The target was a bacterial PIN domain-containing protein, and the sequence used may cover only one of its domains.

Target sequence: MNFVTDTHALLWWFTDSPKISPKASAIFEKCEKGENVIFVPSIVIAEALSIFDKKRISFNFKKLFKEIRESENFVISALDYPILQKMITLKDIPELHDKIIVSTARYLNLPIITKDETLQNLPNIKTIW

Starting minibinder, 76 residues: QRYPYLFSALIAELLAEFLRRLEERWGDRYLDKYDAELVRDFADFLREKAGDVLPTEALRRFFDEIAARRARRAAQ

Backbone model:
């Protein structure tokens, strides 16, 4: 059982935040055990960097990126042409990074780990929180 | 369908090579592995060839091919 993560779910996991749900936490724990793979769209990494710059939070982004790169069970997925083609059909999603995350998940036919109610209410996409 | 063309052809070649290696080592028993295990093995193969950010098209085509091969084996 494989998943696509959004940005906040990923960050809450790596920072041990209490904001991560029990279901999301269990998915990330299984990933560490090699029982699933979590796909990280490359835009999620860019958004994580932007969030830390904006909030001026002391955080070692290089360490986070290194941990994702070196993990056998996190897979960084490209914003390639089929994803861009999927985005053409997503007129009800105003934010670019959400469009990319949803398009990636629809293209891979995988559920999204997300607390975002806007994404949870989209038709034809499965989410988990 | 003439889109880019070289990239998609390269993906097809990489997928075929990876699946050939699996069959050589495991016969059809590789289809009994967990999905996560197969994806991890393919991702490692792609990292060797393409680096740390993997083509999403290759990942989707791998999923589709594994599902198709499992269905064909189950029908036999």
């Amino acid at each position: 059982m494989n998943f696509v993560t959004d940005t906040h779910a990923l960050l809450w996991w790596f920072t041990d935040s209490p904001k991560i749900s029990p279901k999301a936490s269990a998915i990330f724990e299984k990933c560490e055990k090699g029982e699933n793979v979590i796909f990280v769209p490359s835009i999620v990494i860019a958004e994580a960097l932007s969030i830390f710059d904006k909030k001026r939070i002391s955080f070692n982004f290089k360490k986070l990126f290194k941990e994702i790169r070196e993990s056998e069970n996190f897979v960084i997925s490209a914003l390639d042409y089929p994803i861009l083609q999927k985005m053409i059909t997503l007129k009800d999603i105003p934010e670019l990074h959400d469009k990319i995350i949803v398009s990636t998940a629809r293209y891979l036919n995988l559920p999204i780990i997300t607390k975002d109610e806007t994404l949870q209410n989209l038709p034809n996409i499965k989410t988990i929180w | 369908q003439r889109y880019p063309y070289l990239f998609s052809a390269l993906i097809a070649e990489l997928l075929a090579e990876f699946l050939r290696r699996l069959e050589e080592r495991w016969g059809d028993r590789y289809l009994d592995k967990y999905d996560a295990e197969l994806v991890r093995d393919f991702a490692d193969f792609l990292r060797e060839k393409a680096g740390d950010v993997l083509p999403t098209e290759a990942l989707r085509r791998f999923f589709d091919e594994i599902a198709a091969r499992r269905a064909r084996r189950a029908a036999q």

The site centred on target strands bearing V37, F39 and F74 through S77. Around them lay the polar target residues N2, R69, E72, N73 and D80, and a helical surface formed by I83, Y107 and L108. The binder met this site with helix 3, helix 4 and the loop between them. Every structure and binding effect described here was computed rather than measured. Each candidate was made from, and compared with, the baseline, meaning the best design at that point.

## Candidate 1: P55R

P55R was predicted to be strongly affinity-reducing. The binder's loop proline had only grazed target A78 and D80, and the arginine variant could not be placed reliably. With so little contact at stake, proline probably mattered for restraining the backbone just before helix 4.

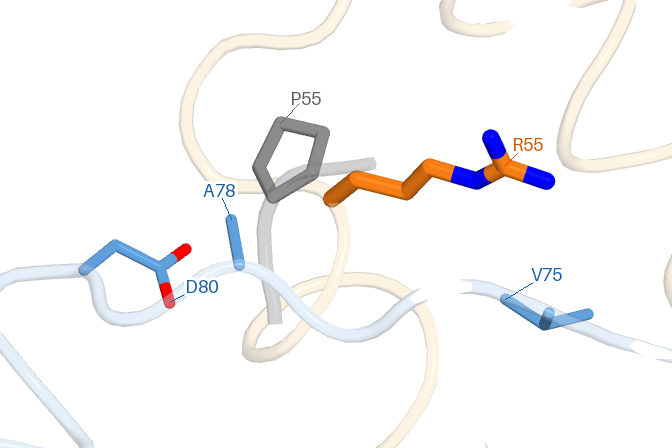
P55R near target V75, A78 and D80, with the old side chain gray, the new one orange and target residues blue. Here and below, any dashes link polar atoms that lie close in one sampled model; the description keeps to bonds found in a majority of the models.

## Candidate 2: T56P

T56P gave a much looser predicted binder than the baseline. At the start of helix 4, T56 had rested against target S77, I83, Y107 and L108 and hydrogen-bonded to A78 and D80. Proline has neither a hydroxyl nor a backbone NH, which may have mattered here, but the variant's binding mode was too uncertain to check.

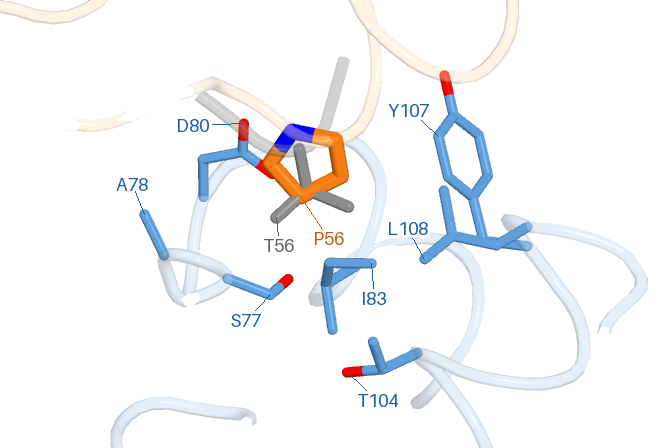
T56P among target A78, D80, I83, Y107 and L108.

## Candidate 3: V53Y

The V53Y variant's predicted affinity decreased. The loop valine had lain against target I76 and A78, and no dependable complex emerged with tyrosine. A large ring may fit poorly where the loop runs close to the target strand.

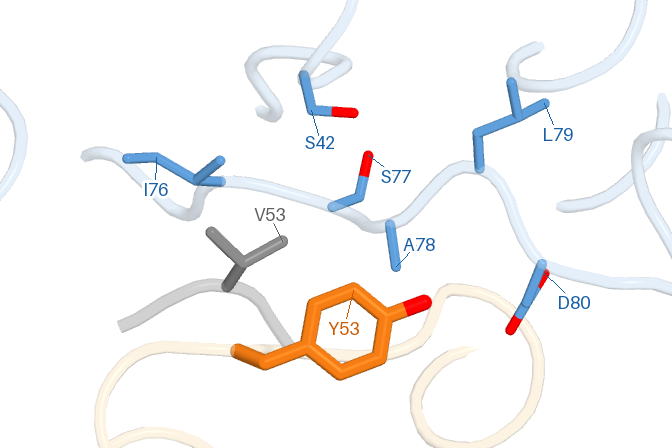
V53Y laid onto the baseline's pose, near target I76, S77 and A78.

## Candidate 4: L59V

With L59V, predicted affinity was lost. The helix 4 leucine had covered target F39 and V75. The variant's placement was uncertain, but the shorter valine plausibly failed to reach this hydrophobic patch.

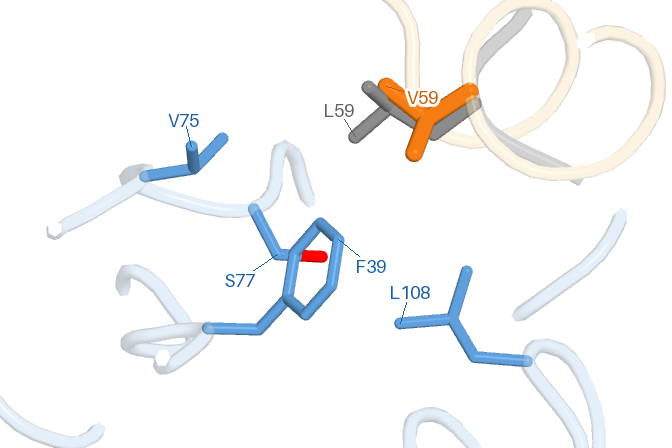
L59V beside target F39, V75, S77 and L108.

## Candidate 5: T56A

T56A was computed to be affinity-reducing. Alanine removed the hydroxyl available to the backbone of target A78, along with some of the bulk facing target I83, Y107 and L108. Either loss could have contributed, and there was no trustworthy pose to distinguish them.

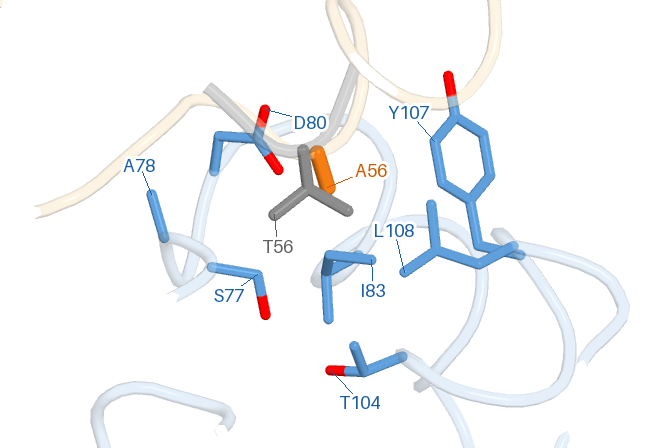
T56A among target A78, D80, I83, Y107 and L108.

## Candidate 6: P55W

The P55W binder was modelled as far looser than the baseline. Proline had sat at the margin of target A78 and D80, and tryptophan left the complex unresolved. That two very different replacements fared alike supported a role for proline in shaping the loop.

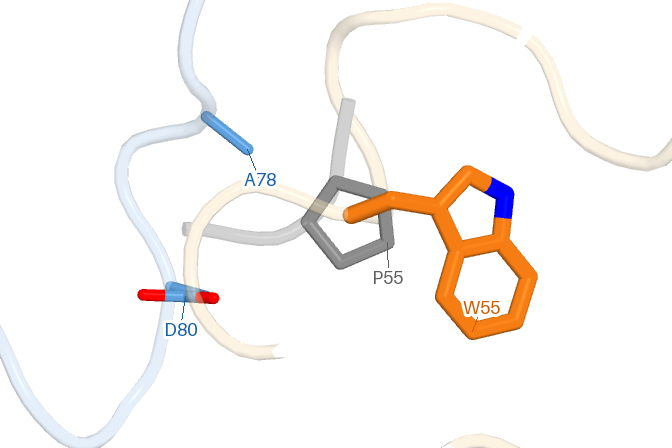
P55W laid onto the baseline's pose, near target A78 and D80.

## Candidate 7: L59F

Predicted affinity increased with L59F, and the mutation was carried forward. Phenylalanine contacted target F39 and V75, just as leucine had. Its larger ring probably covered the patch more fully, consistent with the opposite result for the smaller valine.

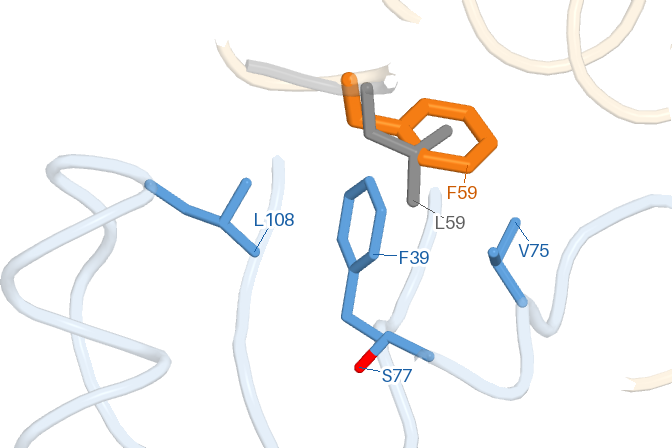
L59F beside target F39, V75, S77 and L108.

## Candidate 8: L54M and E57Y

Together, L54M and E57Y cost a great deal of predicted affinity. In the binder's loop, L54 had touched target V75 and formed backbone hydrogen bonds with I76 and A78. On helix 4, E57 had touched target P82 and bonded through its backbone to D80, despite their like charges. Removing that repulsion brought no net benefit, and the variant had no reliable placement. Neither mutation could be blamed alone.

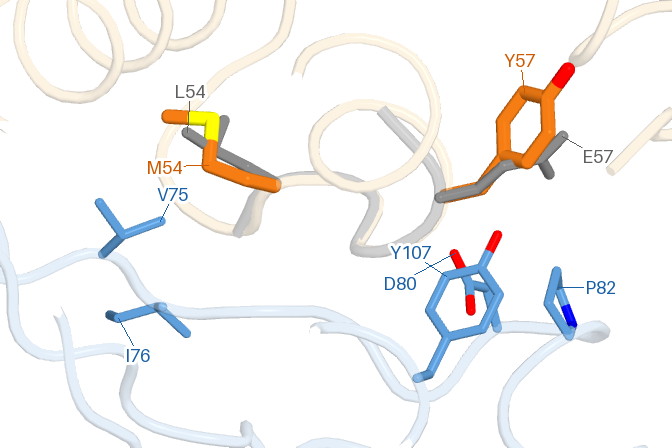
L54M and E57Y with target V75, I76, D80 and P82.

## Candidate 9: F63I

F63I was affinity-reducing in the prediction. The helix 4 phenylalanine had leaned on target F39, whereas isoleucine only brushed target L108. The ring's reach across the hydrophobic surface appeared to matter.

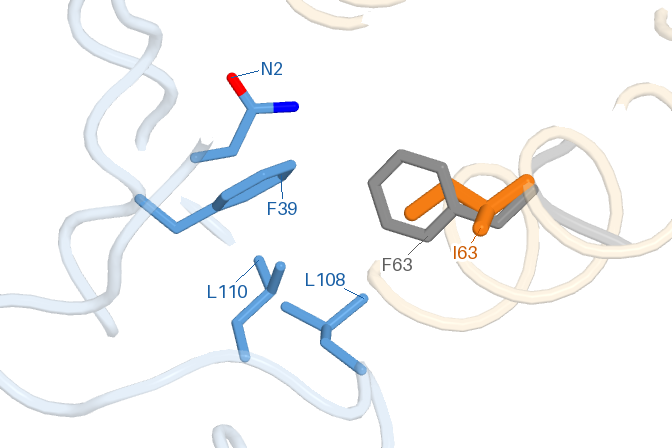
F63I near target N2, F39, L108 and L110.

## Candidate 10: D44K

D44K made a tighter predicted binder, which became the baseline. On helix 3, aspartate had held a negative charge close to target E72. Lysine made only marginal contact with E72, so relief of repulsion seemed the likeliest cause. Binder F63 also gained contact with target L108.

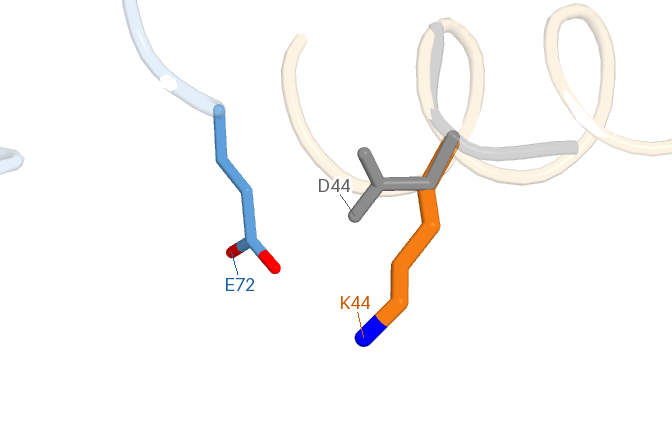
D44K beside target E72.

## Candidate 11: F7T

The F7T variant's predicted affinity fell sharply. F7 lay in a binder loop with no persistent target contact, and the variant could not be positioned with confidence. The contacts did not explain the result.

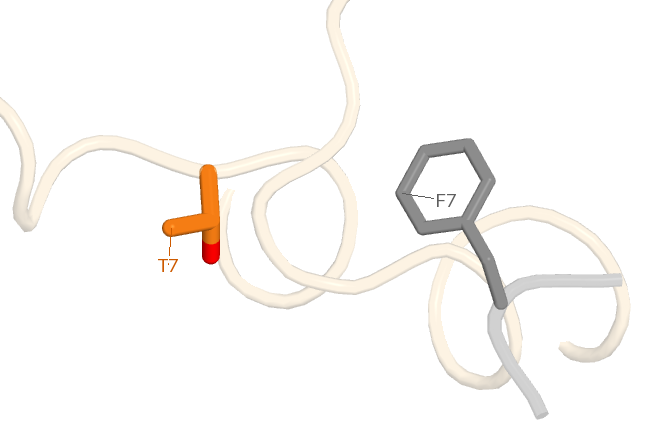
F7T laid onto the baseline's pose, with no target residue close enough to draw.

## Candidate 12: Y34S and V39T

With Y34S and V39T, predicted affinity was gained, and both were kept. On helix 3, threonine preserved valine's packing against target V37 and F39 while adding contact and a hydrogen bond to target N2. Its valine-like shape and hydroxyl suit such a border between nonpolar and polar surface. Binder loop position 34 had no lasting target contact before or after, and binder L54 lost its contact with target V75. V39T offered the more visible explanation, but its effect was not isolated.

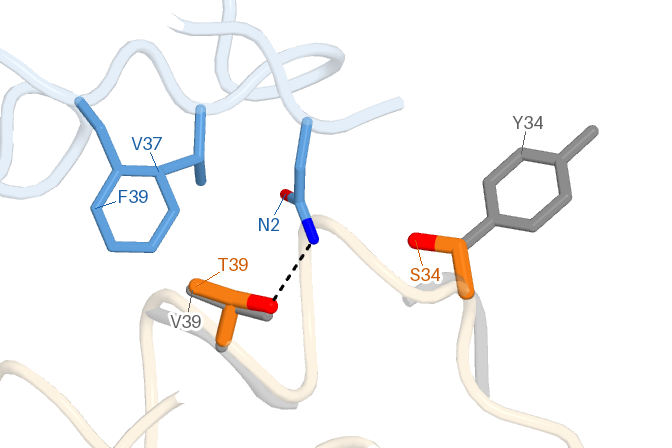
V39T and Y34S, with target N2, V37 and F39.

## Candidate 13: L54F

L54F was predicted to reduce affinity. The loop's backbone hydrogen bonds from this position to target I76 and A78 disappeared, and phenylalanine scarcely reached A78. Binder E57 also came near the like charge of target D80. The bulky ring probably displaced the loop from the strand edge.

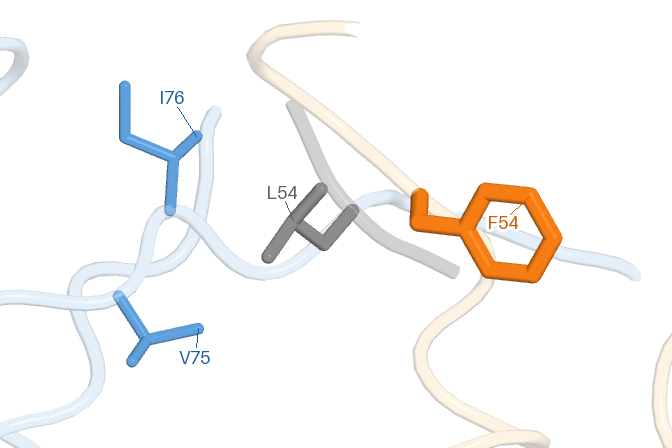
L54F beside target V75 and I76.

## Candidate 14: F7T

On the baseline now carrying Y34S and V39T, F7T gave a far tighter predicted binder and was carried forward. Position 7 still made no steady contact with the target. Elsewhere, binder T56 gained packing and a further hydrogen bond with target D80, while losing its bond to A78 and its contact with L108.

These shifts did not clearly explain the reversal from candidate 11. The backgrounds differed only at binder positions 34 and 39, suggesting an indirect effect on folding or positioning that depended on one or both.

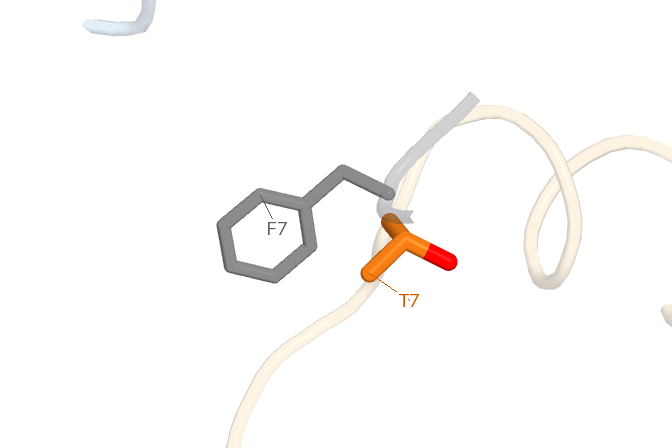
F7T, with no target residue close enough to draw.

## Candidate 15: R40N and D52L

Predicted affinity decreased for the R40N and D52L variant. On helix 3, asparagine kept a hydrogen bond to target N73 but lost arginine's bond to the G34 backbone and its contact with E72. In the loop, leucine exchanged aspartate's salt bridge with target R69 for packing across F65, R69 and I76.

Binder K44 settled against target E72, and binder T56 shifted from target D80 back toward A78 and L108. The lost polar interactions may have outweighed the added packing, though the two mutations' effects could not be separated.

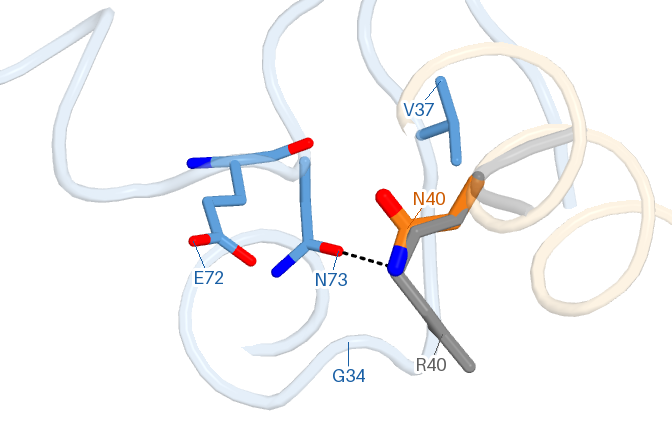
R40N near target G34, V37, E72 and N73.

## Candidate 16: T56W

T56W brought a large loss of predicted affinity. Tryptophan touched more of the target, adding F39, P41, S77, T104 and L108, and the binder's loop gained contacts with target S77. However, threonine's side-chain hydrogen bond to target D80 was gone, and binder E57 lost contact with target P82. The large ring may have forced a less favorable fit despite its wider reach.

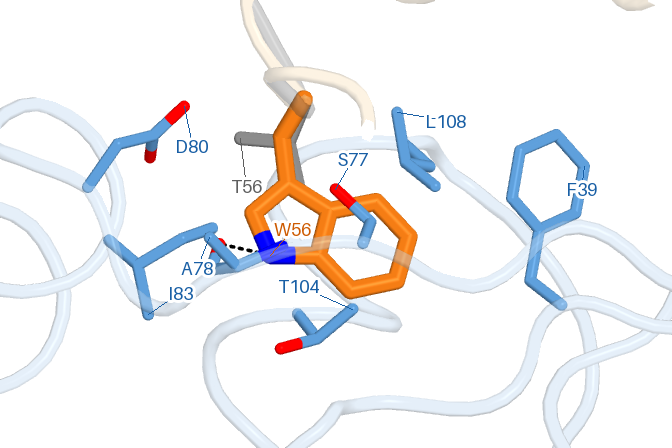
T56W among target F39, S77, D80, I83, T104 and L108.

## Candidate 17: T56P and R60S

T56P with R60S was predicted to be roughly affinity-neutral, and the baseline was retained. Proline gave up the hydrogen bonds to target D80 but added packing against S77, A78 and L108. Further along helix 4, serine kept contact with target Y107 while losing arginine's contact with L108 and its bonds to both residues' backbones. Binder E57 lost its backbone bond to target D80 and lay near that residue's charge.

New packing may have offset these losses, but the contacts left it unclear why proline fared so differently in candidate 2. Both the baseline and position 60 had changed.

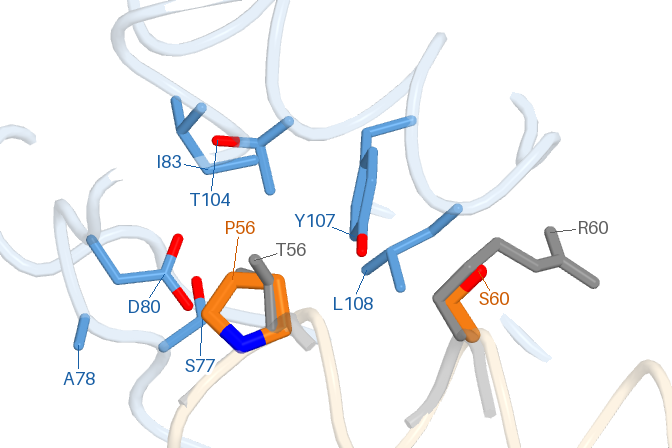
T56P and R60S with target S77, A78, D80, I83, Y107 and L108.

## The best design

Candidate 14 ranked highest, with predicted binding far better than the start. It carried F7T, Y34S, V39T, D44K and L59F. Its interface was modelled with confidence and included a salt bridge between binder K44 and target E72.

Final sequence: QRYPYLTSALIAELLAEFLRRLEERWGDRYLDKSDAELTRDFAKFLREKAGDVLPTEAFRRFFDEIAARRARRAAQ

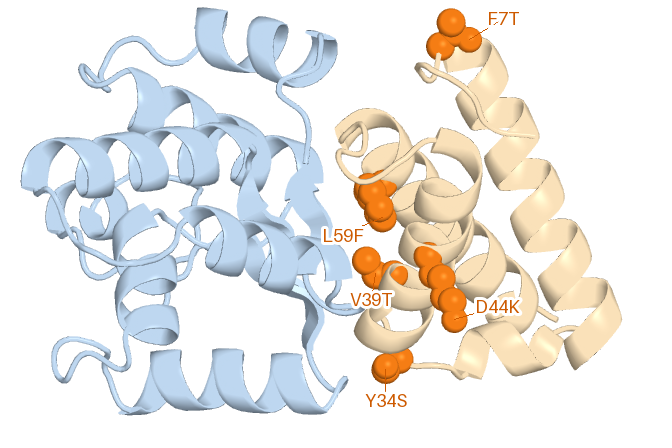
The final complex, with the target pale blue, the binder pale orange and side chains that differ from the start as orange spheres.

## What the target wanted from a binder

The predictions favored phenylalanine at binder positions 59 and 63 over the hydrophobic surface of target F39, V75 and L108, and smaller branched side chains did worse. Around that patch they favored matched polar groups: binder T39 by target N2, a positive rather than negative residue at 44 by target E72, R40 reaching target G34 and N73, and D52 opposite target R69. Of these, only position 44 was tested alone. Binder R60 bonded to the backbone of target Y107 and L108, but was not shown to be essential.

In the binder's connecting loop, the predictions favored keeping V53, L54 and P55, with the backbone paired to target I76 and A78. Threonine was the preferred choice at 56, compact and able to bond to target D80, while proline was tolerated in only one setting. Large aromatic side chains lowered predicted affinity at every position from 53 through 56. Away from the interface, T7 was favored only with S34 and T39 present, so the predictions supported keeping those three together.